A loop cysteine, lying beside a helical proline, marked one end of the binding site on the target, a bacterial UPF0033 domain-containing protein. An 86-residue minibinder was varied against this site. All structures and binding outcomes described here were predicted by computation, and none came from an assay.

Target sequence: METKNLDILGQACPACLLVALREINENRDKLKTGDIEIVIRTDHRDATRTIPDSARAMGYAVDIKRIDTYYEITIGKRK

Starting binder: SNMKFRKEGDIYIYEFEDEDGITVYIHFKIHDYEDEDGEEKQMVVGWVRTNEDVYAYAFVGVNKEVPITEEMLKKEAIEIFKELTQ

The starting binder laid strands 3, 4 and 5 across a mostly helical surface. Every substitution was made in the binder, and each mutant was compared with the parent, meaning the best design up to that point. Substitutions were carried forward only where stated.

With V to F at position 45 and D to Y at position 53, the mutant was predicted to be far outperformed by the parent. Binder V45, on strand 4, had rested against target L17 and L21, while binder D53 had sat near the like charge of target D29. The mutant could not be placed reliably on the target, so crowding by the phenyl ring remained only a possible cause.

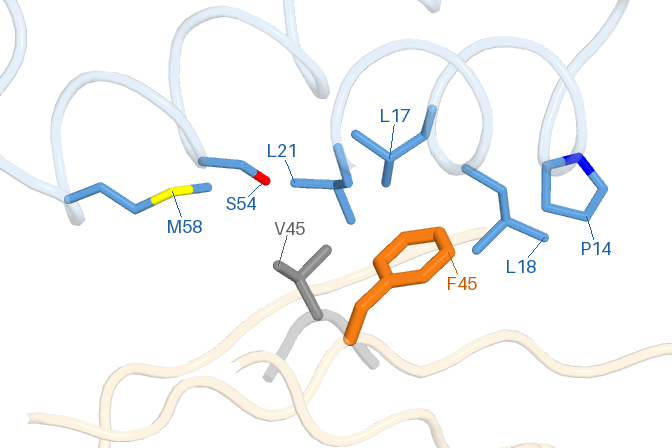
V to F at position 45 is shown near target L17, L21 and M58, with the old side chain gray, the new one orange and target residues blue. In every panel, a dashed line is a polar contact in that particular model; a bond that most other predictions lack is treated as absent in the text.

The next mutant combined H to F at position 31 with Y to Q at position 33, which tended to leave predicted binding alone. On strand 3, binder F31 kept the contact with target T50 and traded a hydrogen bond to target S54 for packing against target D53. Binder Q33 only grazed target C13 and P14, where tyrosine had packed. A new salt bridge from binder E52 to target K32 may have offset the losses. The parent was retained.

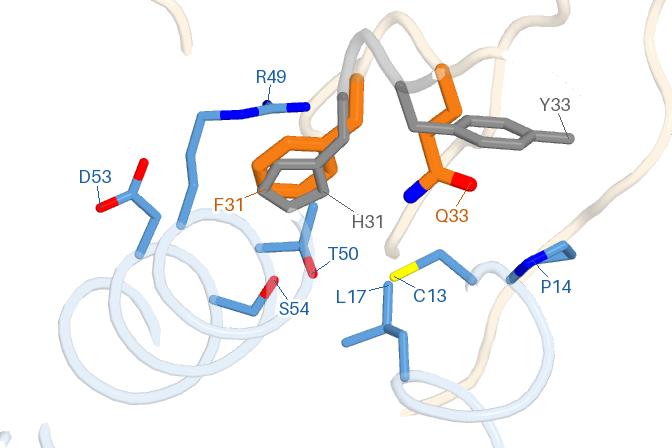
H to F at position 31 and Y to Q at position 33 are shown with target C13, P14, T50 and S54.

With Y to W at position 33, M to L at 43, E to A at 52 and A to V at 58 installed, the model gave a far inferior binder. Binder W33 and V58 preserved their predecessors' contacts. However, binder L43 held target L17 without reaching target C13 or P14, and binder A52 lost a backbone hydrogen bond to target K32. Both ends of the interface appeared to loosen.

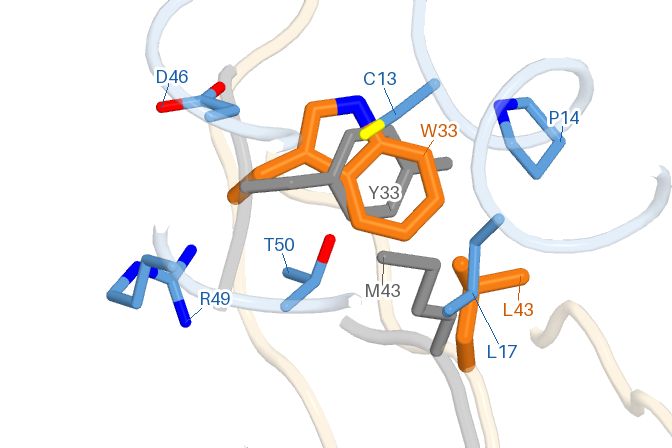
Y to W at position 33 and M to L at position 43 are shown with target C13, P14 and L17.

E to D at position 52 and V to I at position 54 rendered the binder more potent in predicted binding. In its loop, binder E52 had offered only a backbone hydrogen bond to target K32, whereas D52 formed salt bridges and backbone hydrogen bonds with target K32 and R78. Binder I54 kept the packing against target R78 and also reached target M58. The shorter acid probably fitted the basic pair better, while isoleucine added nonpolar surface. Both substitutions entered the new parent.

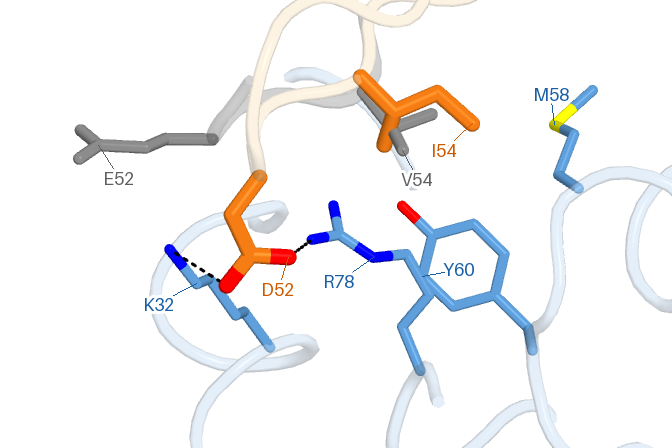
E to D at position 52 and V to I at position 54 are shown with target K32, M58 and R78.

What H to F at position 31 and I to P at position 54 did to computed binding was weaken it greatly. Binder F31 lost the hydrogen bond to target S54 and leaned on target L17 and T50, while binder P54 merely brushed target M58 and R78. The pose shifted, perhaps because proline, which lacks a backbone NH, distorted strand 5.

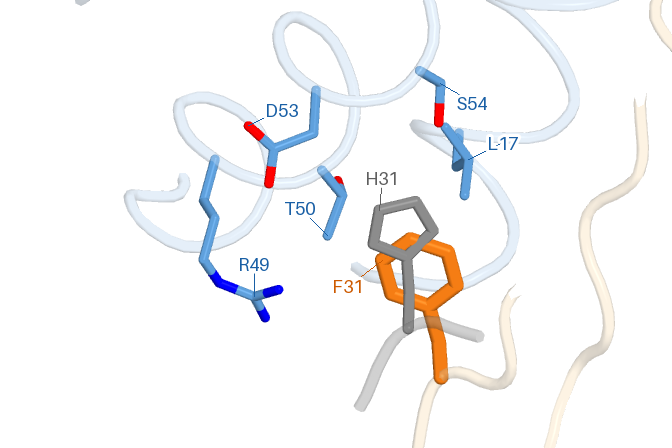
H to F at position 31 is shown with target L17, T50 and S54.

With D to R at position 18 and H to F at position 31, predicted binding came out about equal to that of the parent, which was kept. Binder position 18 made no lasting target contact in either form. Binder F31 lay against target T50, D53 and S54, suggesting that ring packing could stand in for the histidine's hydrogen bond.

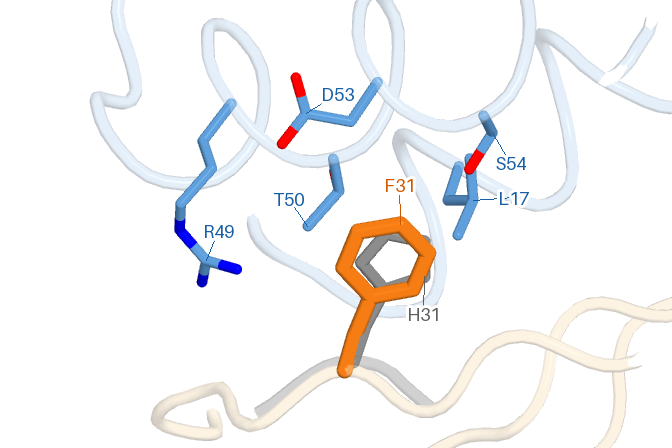
H to F at position 31 is shown with target T50, D53 and S54.

When Y to Q at position 33, E to N at 34, M to V at 43 and D to S at 52 were introduced, the parent was predicted to be much the better binder. Binder S52 kept a backbone hydrogen bond to target K32 but had no charge for the salt bridges. Binder N34 lost the backbone hydrogen bond to target D46, and binder Q33 exchanged target P14 for T50. Binder V43 still met target P14 and L17, so the polar losses seemed the likelier cause.

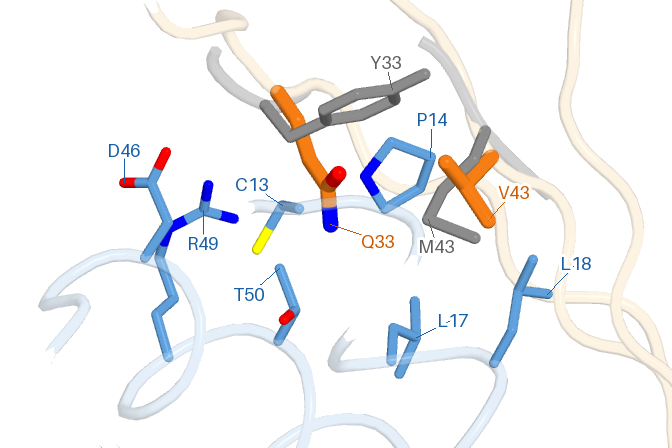
Y to Q at position 33 and M to V at position 43 are shown with target C13, P14, L17 and T50.

Another mutant carried D to K at position 52, I to E at 54, V to P at 60 and E to K at 76, which together worsened predicted binding. Binder K52 disengaged from target K32 and R78, plausibly through repulsion. Binder E54 gave up its packing but formed a salt bridge with target R78, perhaps a partial compensation. Binder P60 lost touch with target P14, and binder position 76 remained outside the interface.

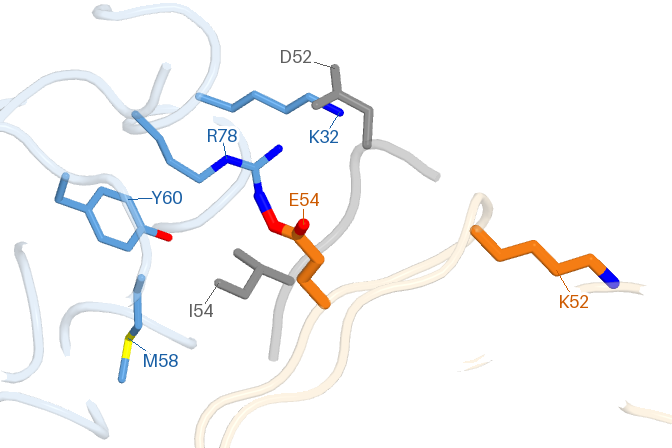
D to K at position 52 and I to E at position 54 are shown with target K32, M58 and R78.

Once I to T at position 11, K to Y at 29, D to S at 32 and I to K at 54 were installed, the modelled binder proved far inferior. It adopted a different pose, in which binder position 29 moved from target D53 to L18, and binder position 32 from target R49 to N25. Binder T11 and K54 found no stable partner. Lysine may have been unwelcome beside target R78, although its effect was not isolated.

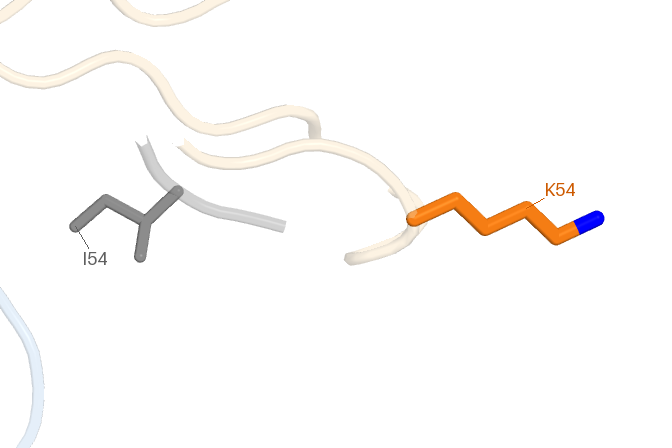
I to K at position 54 is shown with the parent overlaid on the mutant's pose and no target residue near enough to draw.

Y to T at position 33 and E to D at position 36 left the binder less potent in predicted binding. Binder T33 no longer covered target C13 and P14 and only skimmed target D46 and R49. Binder position 36 stayed in marginal contact with target A12, so loss of the aromatic ring was the more plausible explanation.

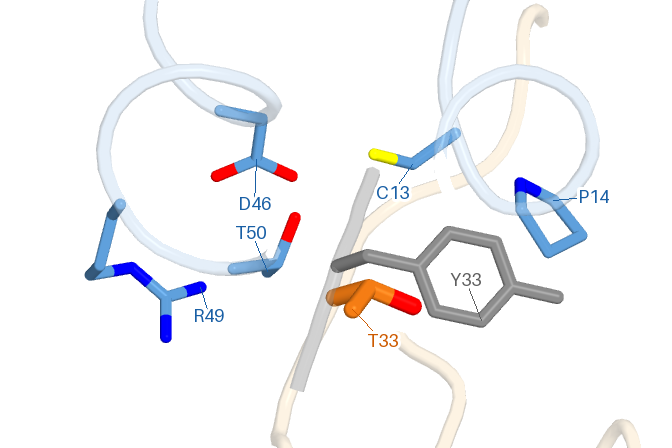
Y to T at position 33 is shown with target C13, P14, D46 and R49.

The computed effect of H to S at position 31, D to L at 35, W to M at 47 and Y to S at 57 was to weaken binding sharply. In the parent, binder H31 had engaged target T50 and S54, and binder W47 had covered target A57 and M58, while the other two positions were peripheral. No dependable pose emerged, so the cost of removing those rings could only be inferred.

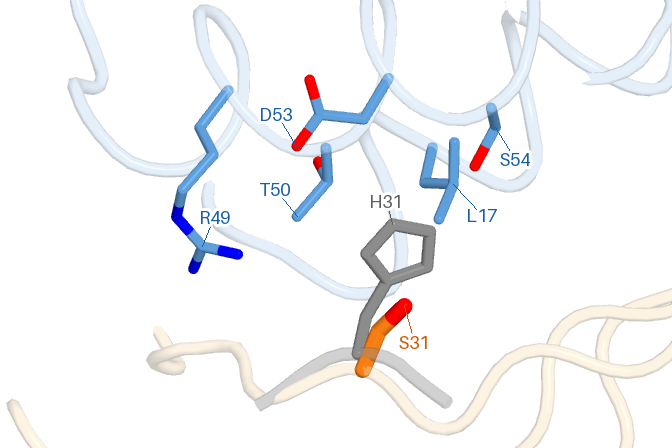
H to S at position 31 is shown near target T50, D53 and S54, with the mutant overlaid on the parent's pose.

With Y to D at position 25, E to D at 34, Y to F at 57 and V to P at 60, predicted binding came out stronger than for the parent. The contacts did not explain the gain. Binder D34 kept the backbone hydrogen bond to target D46 despite now lying near its like charge, and binder P60 rested on target P14 as valine had. Binder F57 still only grazed target L21, and binder position 25 stayed off the interface. All four substitutions were carried forward.

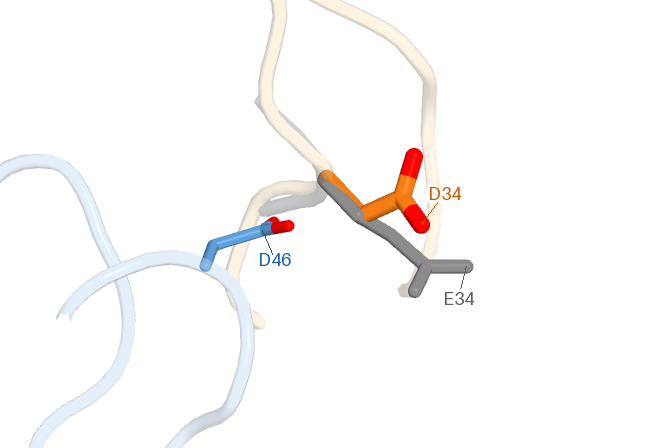
E to D at position 34 is shown with target D46.

When T to E at position 50 and P to E at position 67 were introduced, the mutant was predicted to outperform the parent, and it took its place. Neither position held a steady target contact before or after. Elsewhere, binder A56 gained packing against target L21, and binder R49 lost a hydrogen bond to the backbone of target M58. The benefit was presumably indirect.

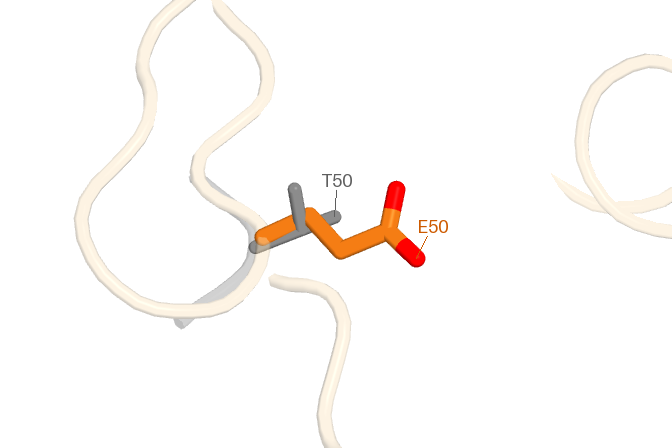
T to E at position 50 is shown with no target residue near enough to draw.

The next mutant combined D to A at position 35, D to G at 53, Y to I at 55 and F to N at 57, which greatly worsened predicted binding. Binder G53 lost the salt bridge that aspartate had made with target R28, and binder I55 barely reached target N25, where tyrosine had packed. Binder D52 also lost its salt bridge to target K32. Binder positions 35 and 57 had been marginal contacts, so a looser strand 5 and adjoining loop offered a likely explanation.

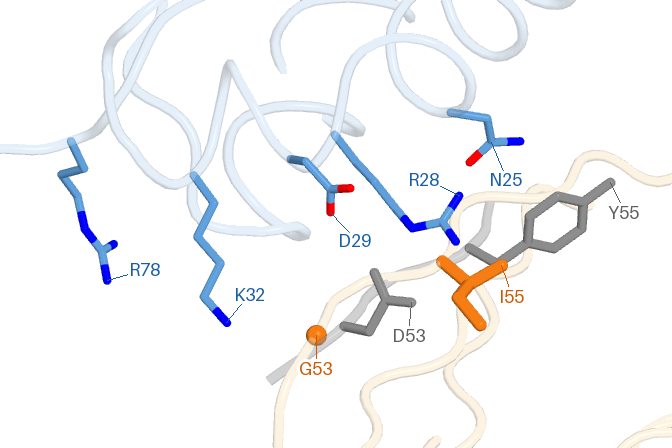
D to G at position 53 and Y to I at position 55 are shown with target N25, R28 and K32.

With Y to W at position 33, D to H at 35, A to Q at 56 and P to L at 60 in place, the prediction was a far inferior binder. Binder W33 spread onto target L17, D46 and T50, but neighbouring binder D34 lost its backbone hydrogen bond to target D46. Binder Q56 replaced alanine's packing against target L21 with a hydrogen bond to that residue's backbone, and binder H35 and L60 made no lasting contact. The larger side chains may have disturbed a close fit.

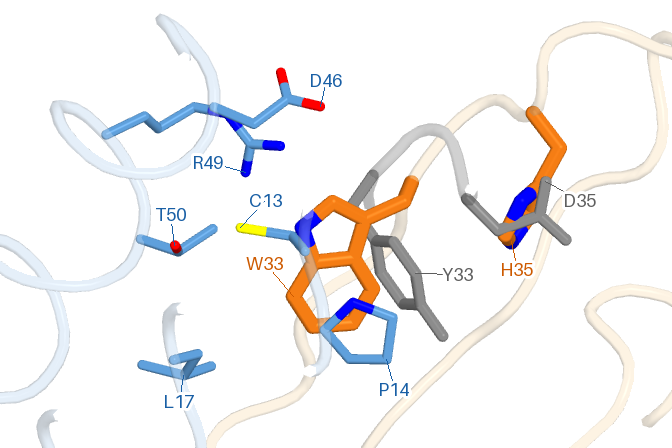
Y to W at position 33 and D to H at position 35 are shown with target C13, P14, L17 and D46.

D to Y at position 25 and A to G at position 56 rendered the binder less potent in computed binding. Binder position 25 again made no steady contact. Binder G56 kept the backbone hydrogen bond to target N25 but lacked the methyl group that had met target L21 and M58. That loss, along with glycine's flexibility, may have outweighed new polar contacts from binder K29 and H31.

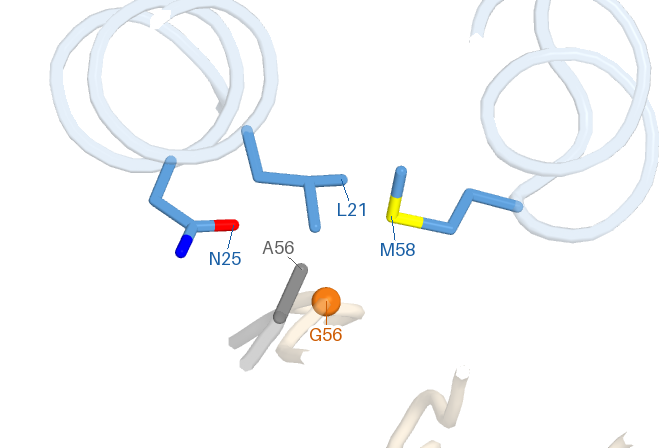
A to G at position 56 is shown with target L21, N25 and M58.

What V to L at position 45 and W to M at position 47 did to predicted binding was weaken it severely. Binder V45 had lightly touched target L17, L21, S54 and M58, whereas L45 settled against target T50. Binder M47 scarcely reached target A57 and M58, which the broad indole had covered. Binder I11 also lost its packing on target A57, and binder H31 its hydrogen bond to target S54, suggesting that the centre of the interface had been unseated.

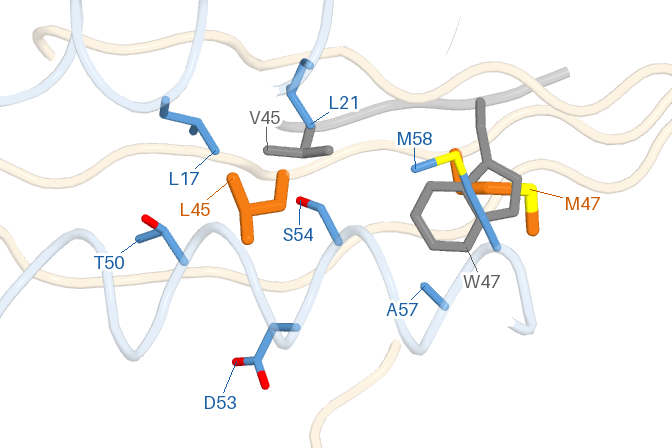
V to L at position 45 and W to M at position 47 are shown with target L17, T50, A57 and M58.

The best design was therefore the last parent, which was predicted to bind far better than the starting binder, with a confidently modelled interface. It carried Y to D at position 25, E to D at 34, T to E at 50, E to D at 52, V to I at 54, Y to F at 57, V to P at 60 and P to E at 67.

Final binder: SNMKFRKEGDIYIYEFEDEDGITVDIHFKIHDYDDEDGEEKQMVVGWVRENDDIYAFAFPGVNKEVEITEEMLKKEAIEIFKELTQ

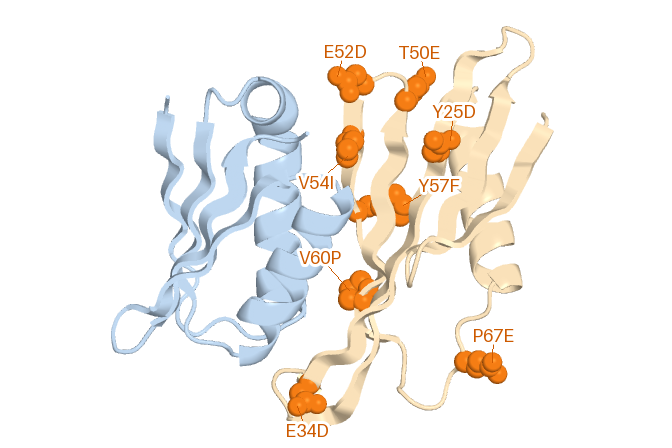
The final complex is shown with the target pale blue, the binder pale orange and the side chains that differ from the start as orange spheres.

Overall, the predictions favored a sheet with a closely fitted nonpolar centre: a broad aromatic at binder position 47 over target A57 and M58, a compact valine at binder position 45, and alanine at binder position 56 against target L21 and M58. Toward the cysteine end, they favored binder Y33 over target C13 and P14, binder M43 against target P14 and L17, and a ring, histidine or phenylalanine, at binder position 31 against target T50. Valine or proline at binder position 60 could meet target P14. Backbone hydrogen bonds tied binder positions 32, 34 and 56 to target R49, D46 and N25, respectively.

At the basic end, the predictions favored binder D52 paired with target K32 and R78, binder D53 paired with target R28, a branched nonpolar residue at binder position 54, and binder Y55 against target N25. They disfavored binders with a neutral or positive residue at position 52, proline or a charge at 54, glycine or glutamine at 56, threonine at 33, added bulk at 45 or loss of the ring at 47. Because the substitutions were tested in groups, each of these preferences remained an inference.